Editing a minibinder against a deazaflavin-dependent oxidoreductase

The target is a nitroreductase family deazaflavin-dependent oxidoreductase from a Chloroflexota bacterium.

Target sequence: MGVPLGPNALLTVRGRNSGLMRTNPVAVLARGGRRWVIGTFGEVNWVRNLRAAGEAVLTTGRRRESMHAVELTQAEAADFFANVVLPYVGNSAIKRWLLGLLGASDILRDPAGAATSRPVFELL

Starting binder sequence: DPEEALKFTLAILRAANEQQEEGLRFFLDFQNYVRDKARKLGGDPKSVKIYDLILDIAWIIVMKVLNKFDEKPEKKAEDAAAAAAQ

The predicted pose of the binder on its target:
């Protein structure tokens, strides 16, 4: 998988207002037995729903996993971007270019700035 | 195959609009099928990387489009219940 922020994944979350299950494509990064989902596009509905529900179903390939979600603070998100995402992307020209296509190059350039607008959740 | 790519893009957009998981899972399965087919046809490592890149770009486009639809506020529970009763 060449996606700059981990494998292609789907996240299914209960709607905070409707109660209906909703599924969105998301970026998931895994390292050291831990997994994170990144709010690449900011405060969209799945982010708000995940914050309210505290749980989701993660679909990766053929696996479906029920998981709890804990939102990182801005400081924790900045640390995650600097110490997990940046090393994952490394000097890969392809990953850096794909991150640019996502419109998320600020994650590498200014992790603290990115943390102010891009929520991060750890999936447990 | 541009026609196939368009068909799958439209299916993904429809699934997002109807909040249906099945279309998105089909898209993921199709990506895996294409990657596997490229390997089995004896593709050299460079060709396999090119298919991987194309599929990654397609996924990024799907992510950007579907998250754009997800910017609008979610309907309230009473509005959702009224729609479901129809």
């Amino acid at each position: 998988m060449g996606v700059p922020l981990g494998p292609n994944a789907l996240l299914t979350v209960r709607g905070r207002n409707s109660g209906l299950m909703r599924t969105n494509p998301v970026a998931v990064l895994a390292r050291g037995g831990r997994r994170w989902v990144i709010g690449t596009f900011g405060e969209v509905n799945w982010v708000r729903n995940l914050r309210a529900a505290g749980e989701a179903v993660l679909t990766t390939g053929r696996r479906r996993e029920s998981m709890h979600a804990v939102e990182l603070t801005q400081a924790e998100a900045a640390d995650f971007f600097a110490n997990v995402v940046l090393p994952y992307v490394g000097n890969s020209a392809i990953k850096r270019w794909l991150l640019g296509l996502l419109g998320a190059s600020d994650i590498l350039r200014d992790p603290a700035g990115a943390a102010t607008s891009r929520p991060v959740f750890e999936l447990l | 195959d541009p026609e196939e790519a368009l068909k799958f893009t439209l299916a993904i957009l429809r699934a997002a609009n109807e909040q249906q998981e099945e279309g998105l899972r089909f898209f993921l399965d199709f990506q895996n099928y294409v990657r596997d087919k490229a390997r089995k046809l004896g593709g050299d490592p460079k060709s396999v990387k090119i298919y991987d890149l194309i599929l990654d770009i397609a996924w990024i486009i799907v992510m950007k489009v579907l998250n754009k639809f997800d910017e609008k506020p979610e309907k309230k529970a009473e509005d959702a219940a009224a729609a479901a009763a129809q």

Every structure and outcome here is a computer prediction, with nothing measured in a laboratory.

What does D56L do to the starting binder? It is predicted to be damaging. Asp56, in the binder's second helix, hydrogen-bonds to the backbone of target Gly2 and Val3 and rests against Leu98. Leucine cannot make those bonds, which may be why the variant has no reliable placement on the target. Asp56 stays.

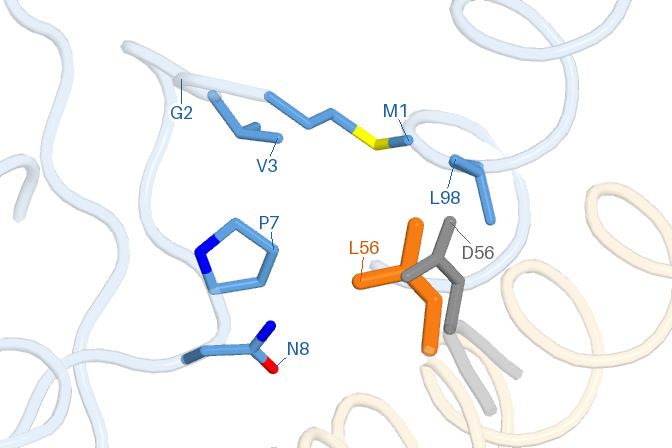
D56L near target Gly2, Val3 and Leu98, with the old side chain gray, the new one orange and target residues blue. Dashes in these pictures mark polar contacts in a single prediction; the text goes by what most predictions agree on, which may be fewer bonds.

How does I60R fare? The modelled interaction gets much weaker. Binder Ile60 nestles against Leu98, Leu101 and Leu102 on a target helix. A charged arginine probably suits this greasy patch poorly, and the model finds no convincing way to dock the variant. The edit is dropped.

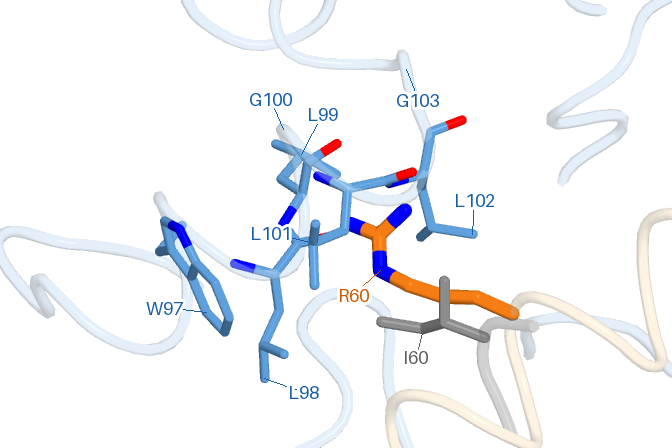
I60R laid onto the earlier design's pose, near target Leu98, Leu101 and Leu102.

What about K64Q with E74V? The pair is predicted to be neutral. Like the lysine, binder Gln64 touches target Phe41 and hydrogen-bonds to the backbone of Leu101, so the charge seems dispensable. Binder Val74 gives up the glutamate's salt bridge to target Arg16 and its hydrogen bonds to Asn17, Ser18 and Asn45, leaning on Arg22 instead. Binder Glu78 now pairs with target Arg16, perhaps compensating. Neither edit is kept.

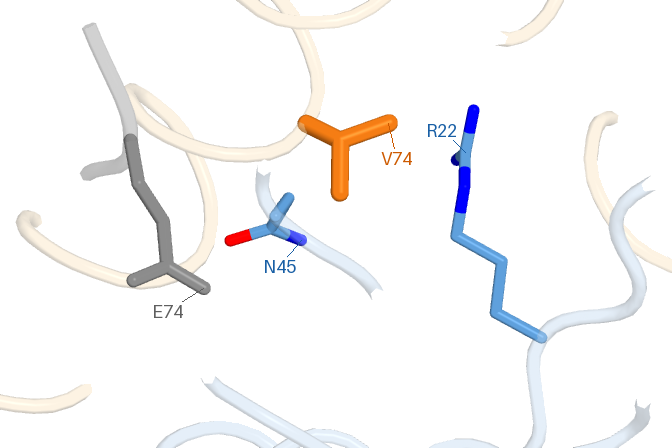
E74V near target Arg22 and Asn45, with the old binder laid onto the new pose.

What follows from E21I with E71Y? Together they are computed to be unfavorable. Glu21, in the binder's first helix, touches target Thr23 and forms a salt bridge with Arg64, while binder Glu71 only grazes target Val44, Asn45 and Arg48. The variant's placement is too uncertain to read new contacts or blame either edit. Both are discarded.

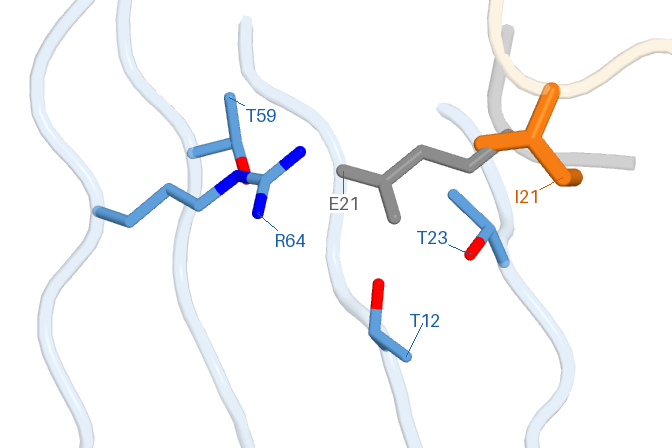
E21I near target Thr12, Thr23, Thr59 and Arg64.

Does R25H change anything? It is predicted to be tolerated, without a gain. Binder Arg25 lies near the like charge of target Arg64. Histidine hydrogen-bonds to that arginine and touches target Leu10 and Thr59, but binder Glu21 loses its salt bridge, so the changes may cancel. The starting binder remains the best design so far.

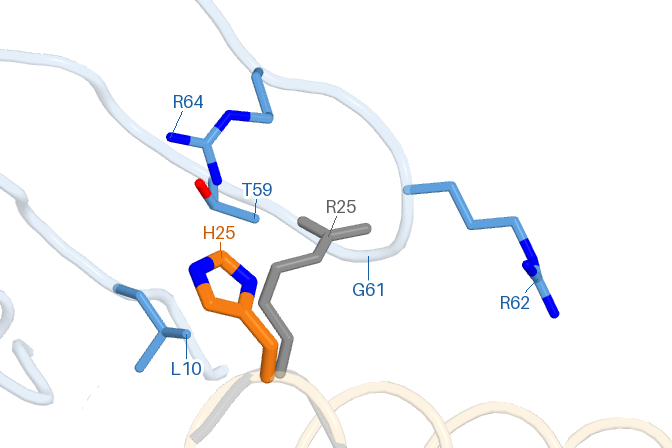
R25H near target Leu10, Thr59 and Arg64.

How do I60E and K76I fare together? The variant is predicted to bind far worse, and has no trustworthy pose. Binder Lys76 only brushes target Asn17, whereas Ile60 occupies the target's leucine patch. Given the arginine result, a charge at position 60 is the likelier cause, though this trial cannot separate the edits. Neither is kept.

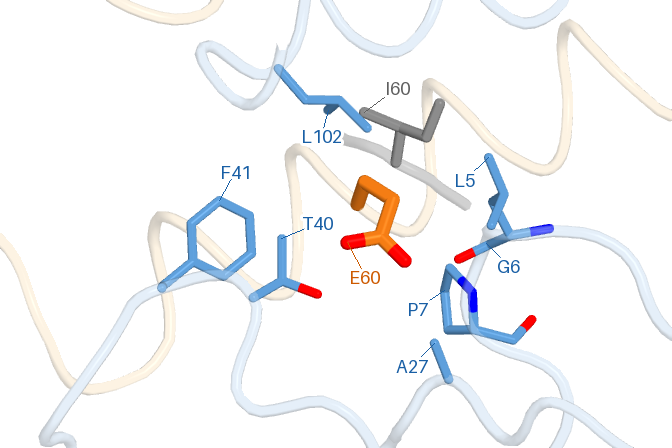
I60E near target Pro7, Ala27, Phe41 and Leu102.

What does E74R do? The charge reversal is predicted to be neutral. Binder Arg74 makes only glancing contact with target Arg16 and Asn45, in place of the glutamate's salt bridge and hydrogen bonds. As the valine also suggested, that network seems to contribute less than its appearance implies. Glu74 stays for now.

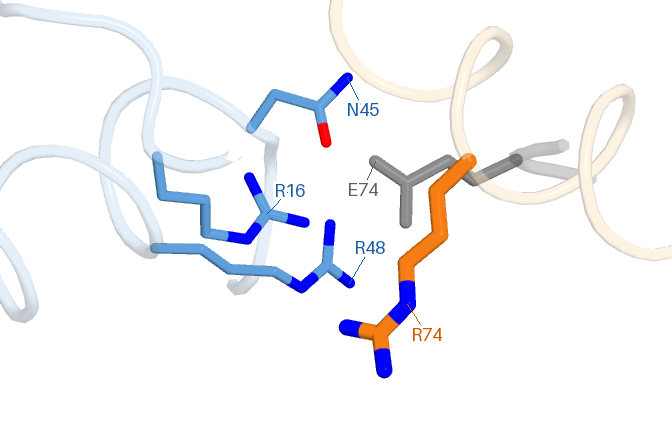
E74R near target Arg16, Asn45 and Arg48, with the old binder laid onto the new pose.

What happens with E21A? The edit is predicted to be beneficial. Binder Ala21 still touches target Thr23 but gives up the salt bridge to Arg64, while binder Trp59 gains contact with target Leu10. A small side chain may let the helix settle better against the target's strands, which would also fit the poorer result with isoleucine, although that came with a second edit. E21A is carried forward in the best design so far.

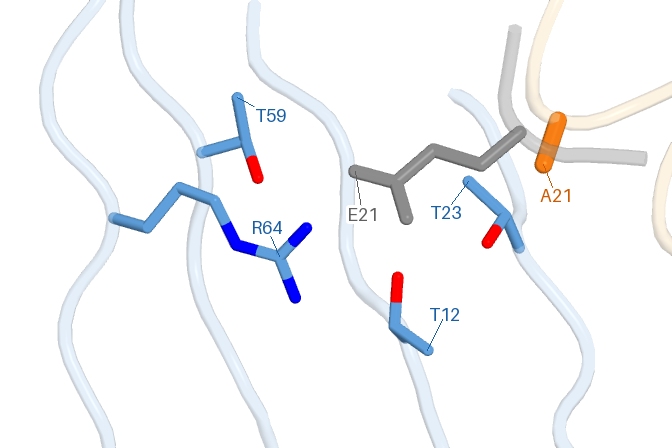
E21A near target Thr12, Thr23, Thr59 and Arg64.

How does N32I compare with that design? The modelled interaction is essentially unchanged. Asparagine and isoleucine alike scarcely reach target Gly61, so this binder position on the rim probably offers a hydrophobic side chain little to bury against. The edit is not kept.

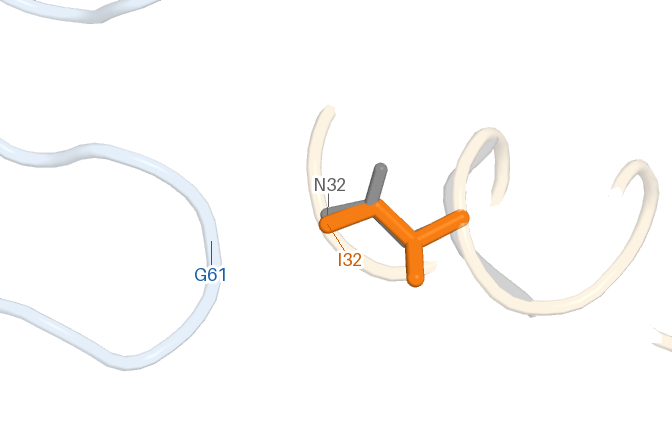
N32I near target Gly61.

And R25K? It is predicted to be tolerated, with no advantage. In the best design so far, binder Arg25 only skims target Leu10. Lysine lies against target Leu10 and Thr59 and hydrogen-bonds to the backbone of Gly61, but as with histidine, the extra contacts bring no computed benefit. Arg25 stays.

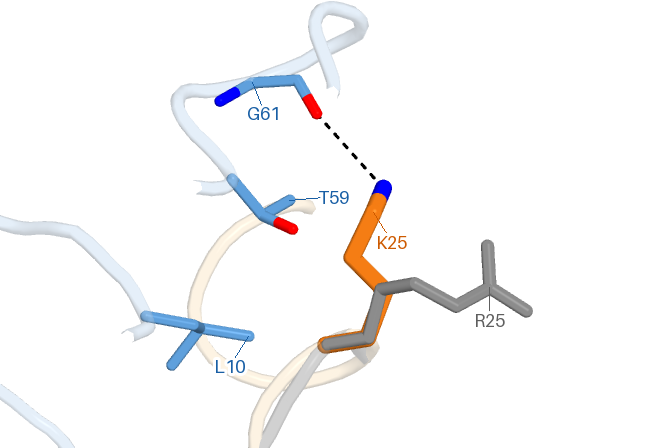
R25K near target Leu10, Thr59 and Gly61.

What is the effect of I60V? This variant is predicted to bind worse. Binder Val60 still meets target Leu98, Leu101 and Leu102, but binder Leu53 loses its contact with Leu98. Valine is one carbon smaller and probably fills the patch less fully, so size seems to matter here as well as hydrophobicity. Ile60 stays.

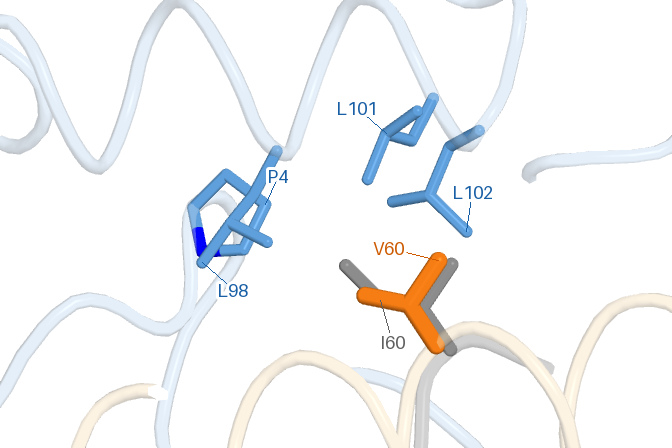
I60V near target Pro4, Leu98, Leu101 and Leu102.

How does R25Y fare? It is computed to be strongly unfavorable. Binder Tyr25 touches target Leu10 and Thr59 and hydrogen-bonds to Thr12, but binder Gln20 and Ala21 lose their hold on target Thr23, and binder Arg14 leaves target Leu20. The large, rigid ring may lever the first helix away, where flexible arginine and lysine or the smaller histidine can fit. The edit is dropped.

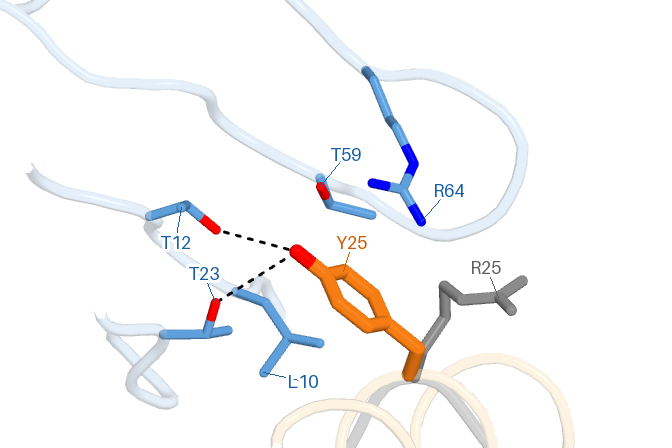
R25Y near target Leu10, Thr12, Thr23 and Thr59.

What comes of L28R with P73K? The pair is predicted to be deleterious. Binder Leu28 sits against target Asn8 and Leu10, which arginine hardly touches. Binder position 73 makes only faint contact as either proline or lysine. Lost hydrophobic packing at 28 is a plausible cause, but replacing proline could also alter the backbone. Both edits are discarded.

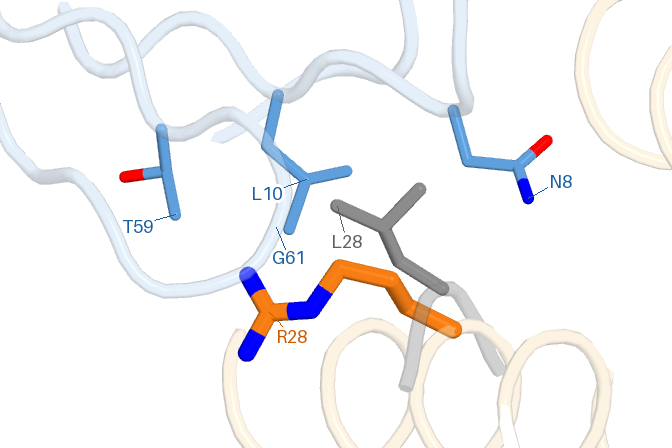
L28R near target Asn8, Leu10, Thr59 and Gly61.

What does V62G do? The modelled interaction becomes much weaker. Binder position 62 is only marginally in contact with target Pro25 before and after, so direct contacts do not explain this. Glycine favors helices poorly and removes side-chain packing, so it may loosen the binder itself. Distant contacts do disappear, including the salt bridge from binder Glu74 to target Arg16. Val62 stays.

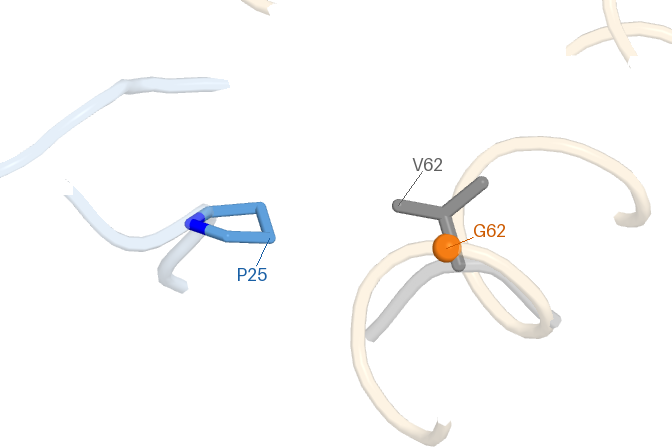
V62G near target Pro25.

What about E74D with A83K? The combination is predicted to be advantageous. Binder Asp74 trades the glutamate's salt bridges to target Arg16 and Arg22 for hydrogen bonds to Asn45 and Asn49, and still bonds to Ser18. Along the first helix, binder Leu10 and Leu13 gain contact with target Leu20. Binder position 83 has no persistent target contact as alanine or lysine. The shorter acid may fit this polar site better, but neither edit is tested alone. Both join E21A in the best design so far.

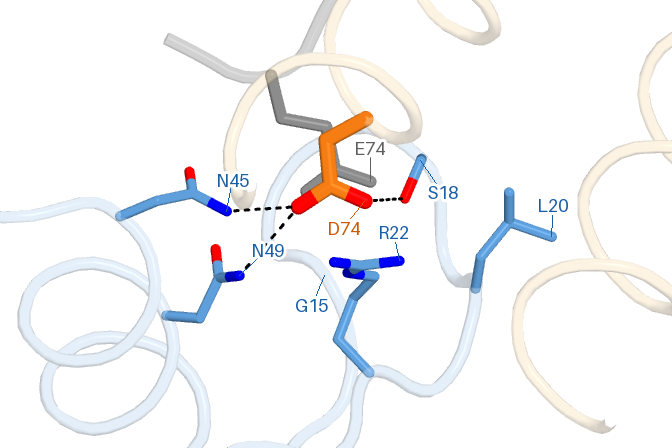
E74D near target Ser18, Arg22, Asn45 and Asn49, with the old binder laid onto the new pose.

How do L28Y and L66W fare together? They are predicted to be severely damaging. Binder Tyr28 keeps the leucine's contacts and adds hydrogen bonds to the backbone of target Asn8 and Gly61. Binder Trp66 stays on target Pro25 and adds bonds to Thr23 and Asn24. Yet binder Leu10, Leu13 and Arg14 all leave target Leu20, suggesting that the added bulk displaces the first helix. Neither edit is kept.

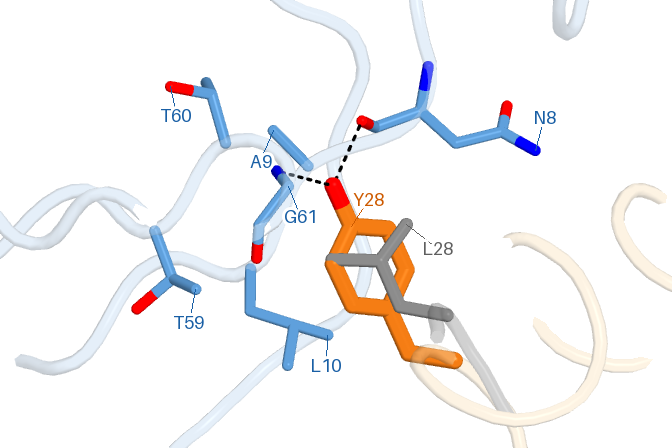
L28Y, from the pairing with L66W, near target Asn8, Ala9, Leu10 and Gly61.

And L28Y with A80L? This variant is predicted to bind much worse. Binder Tyr28 makes the same contacts as in the previous trial, and binder Leu10 and Leu13 again lose target Leu20. Binder position 80 has no lasting target contact as alanine or leucine. The shared tyrosine is therefore the main suspect, though it is never tested alone. Both edits are dropped.

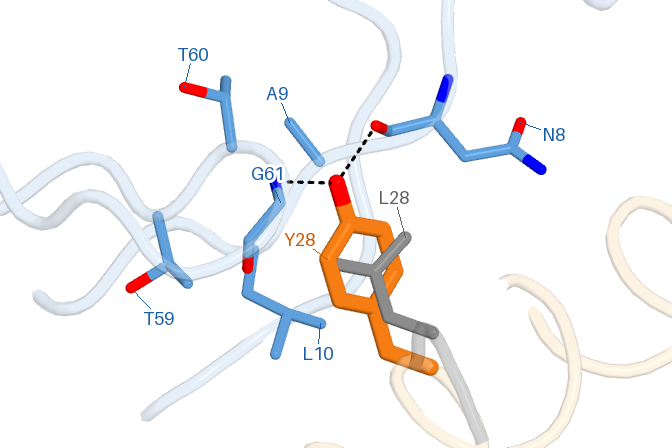
L28Y, from the pairing with A80L, near target Asn8, Ala9, Leu10 and Gly61.

The best design overall carries E21A, E74D and A83K. It is predicted to bind far better than the starting binder, with a confidently modelled interface.

Final binder sequence: DPEEALKFTLAILRAANEQQAEGLRFFLDFQNYVRDKARKLGGDPKSVKIYDLILDIAWIIVMKVLNKFDEKPDKKAEDAAAKAAQ

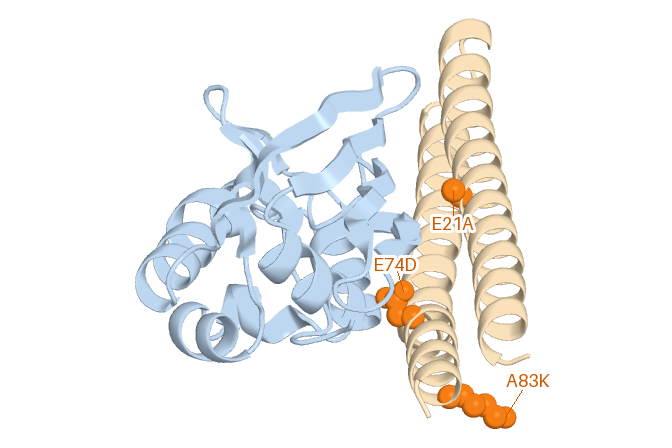
The final complex, with the target pale blue, the binder pale orange and the side chains that differ from the start as orange spheres.

So what does this target want from a binder? On its patch of Leu98, Leu101 and Leu102, the predictions favor a hydrophobic side chain at binder position 60, with isoleucine preferred to valine and to charged residues. Nearby, they favor aspartate over leucine at 56. Binder Trp59, Met63 and Asn67 extend the modelled interface across target Asn8, Pro25 and Phe41, and binder Asp70 pairs with target Arg22, though no trial tests these positions.

Against the target's strands, the predictions favor modest side chains: alanine at binder position 21, facing target Thr23, and leucine at 28, facing target Asn8 and Leu10. Binder position 25 accepts arginine, lysine or histidine. Position 74 is permissive, with aspartate reaching target Ser18, Asn45 and Asn49 in the best design, where it accompanies Lys83.

The predictions argue against a charge at binder position 60, glycine at 62, tyrosine at 25 and probably tyrosine or arginine at 28. Extra hydrogen bonds from a bulky residue appear to be a poor trade when the first helix loses its contact with target Leu20.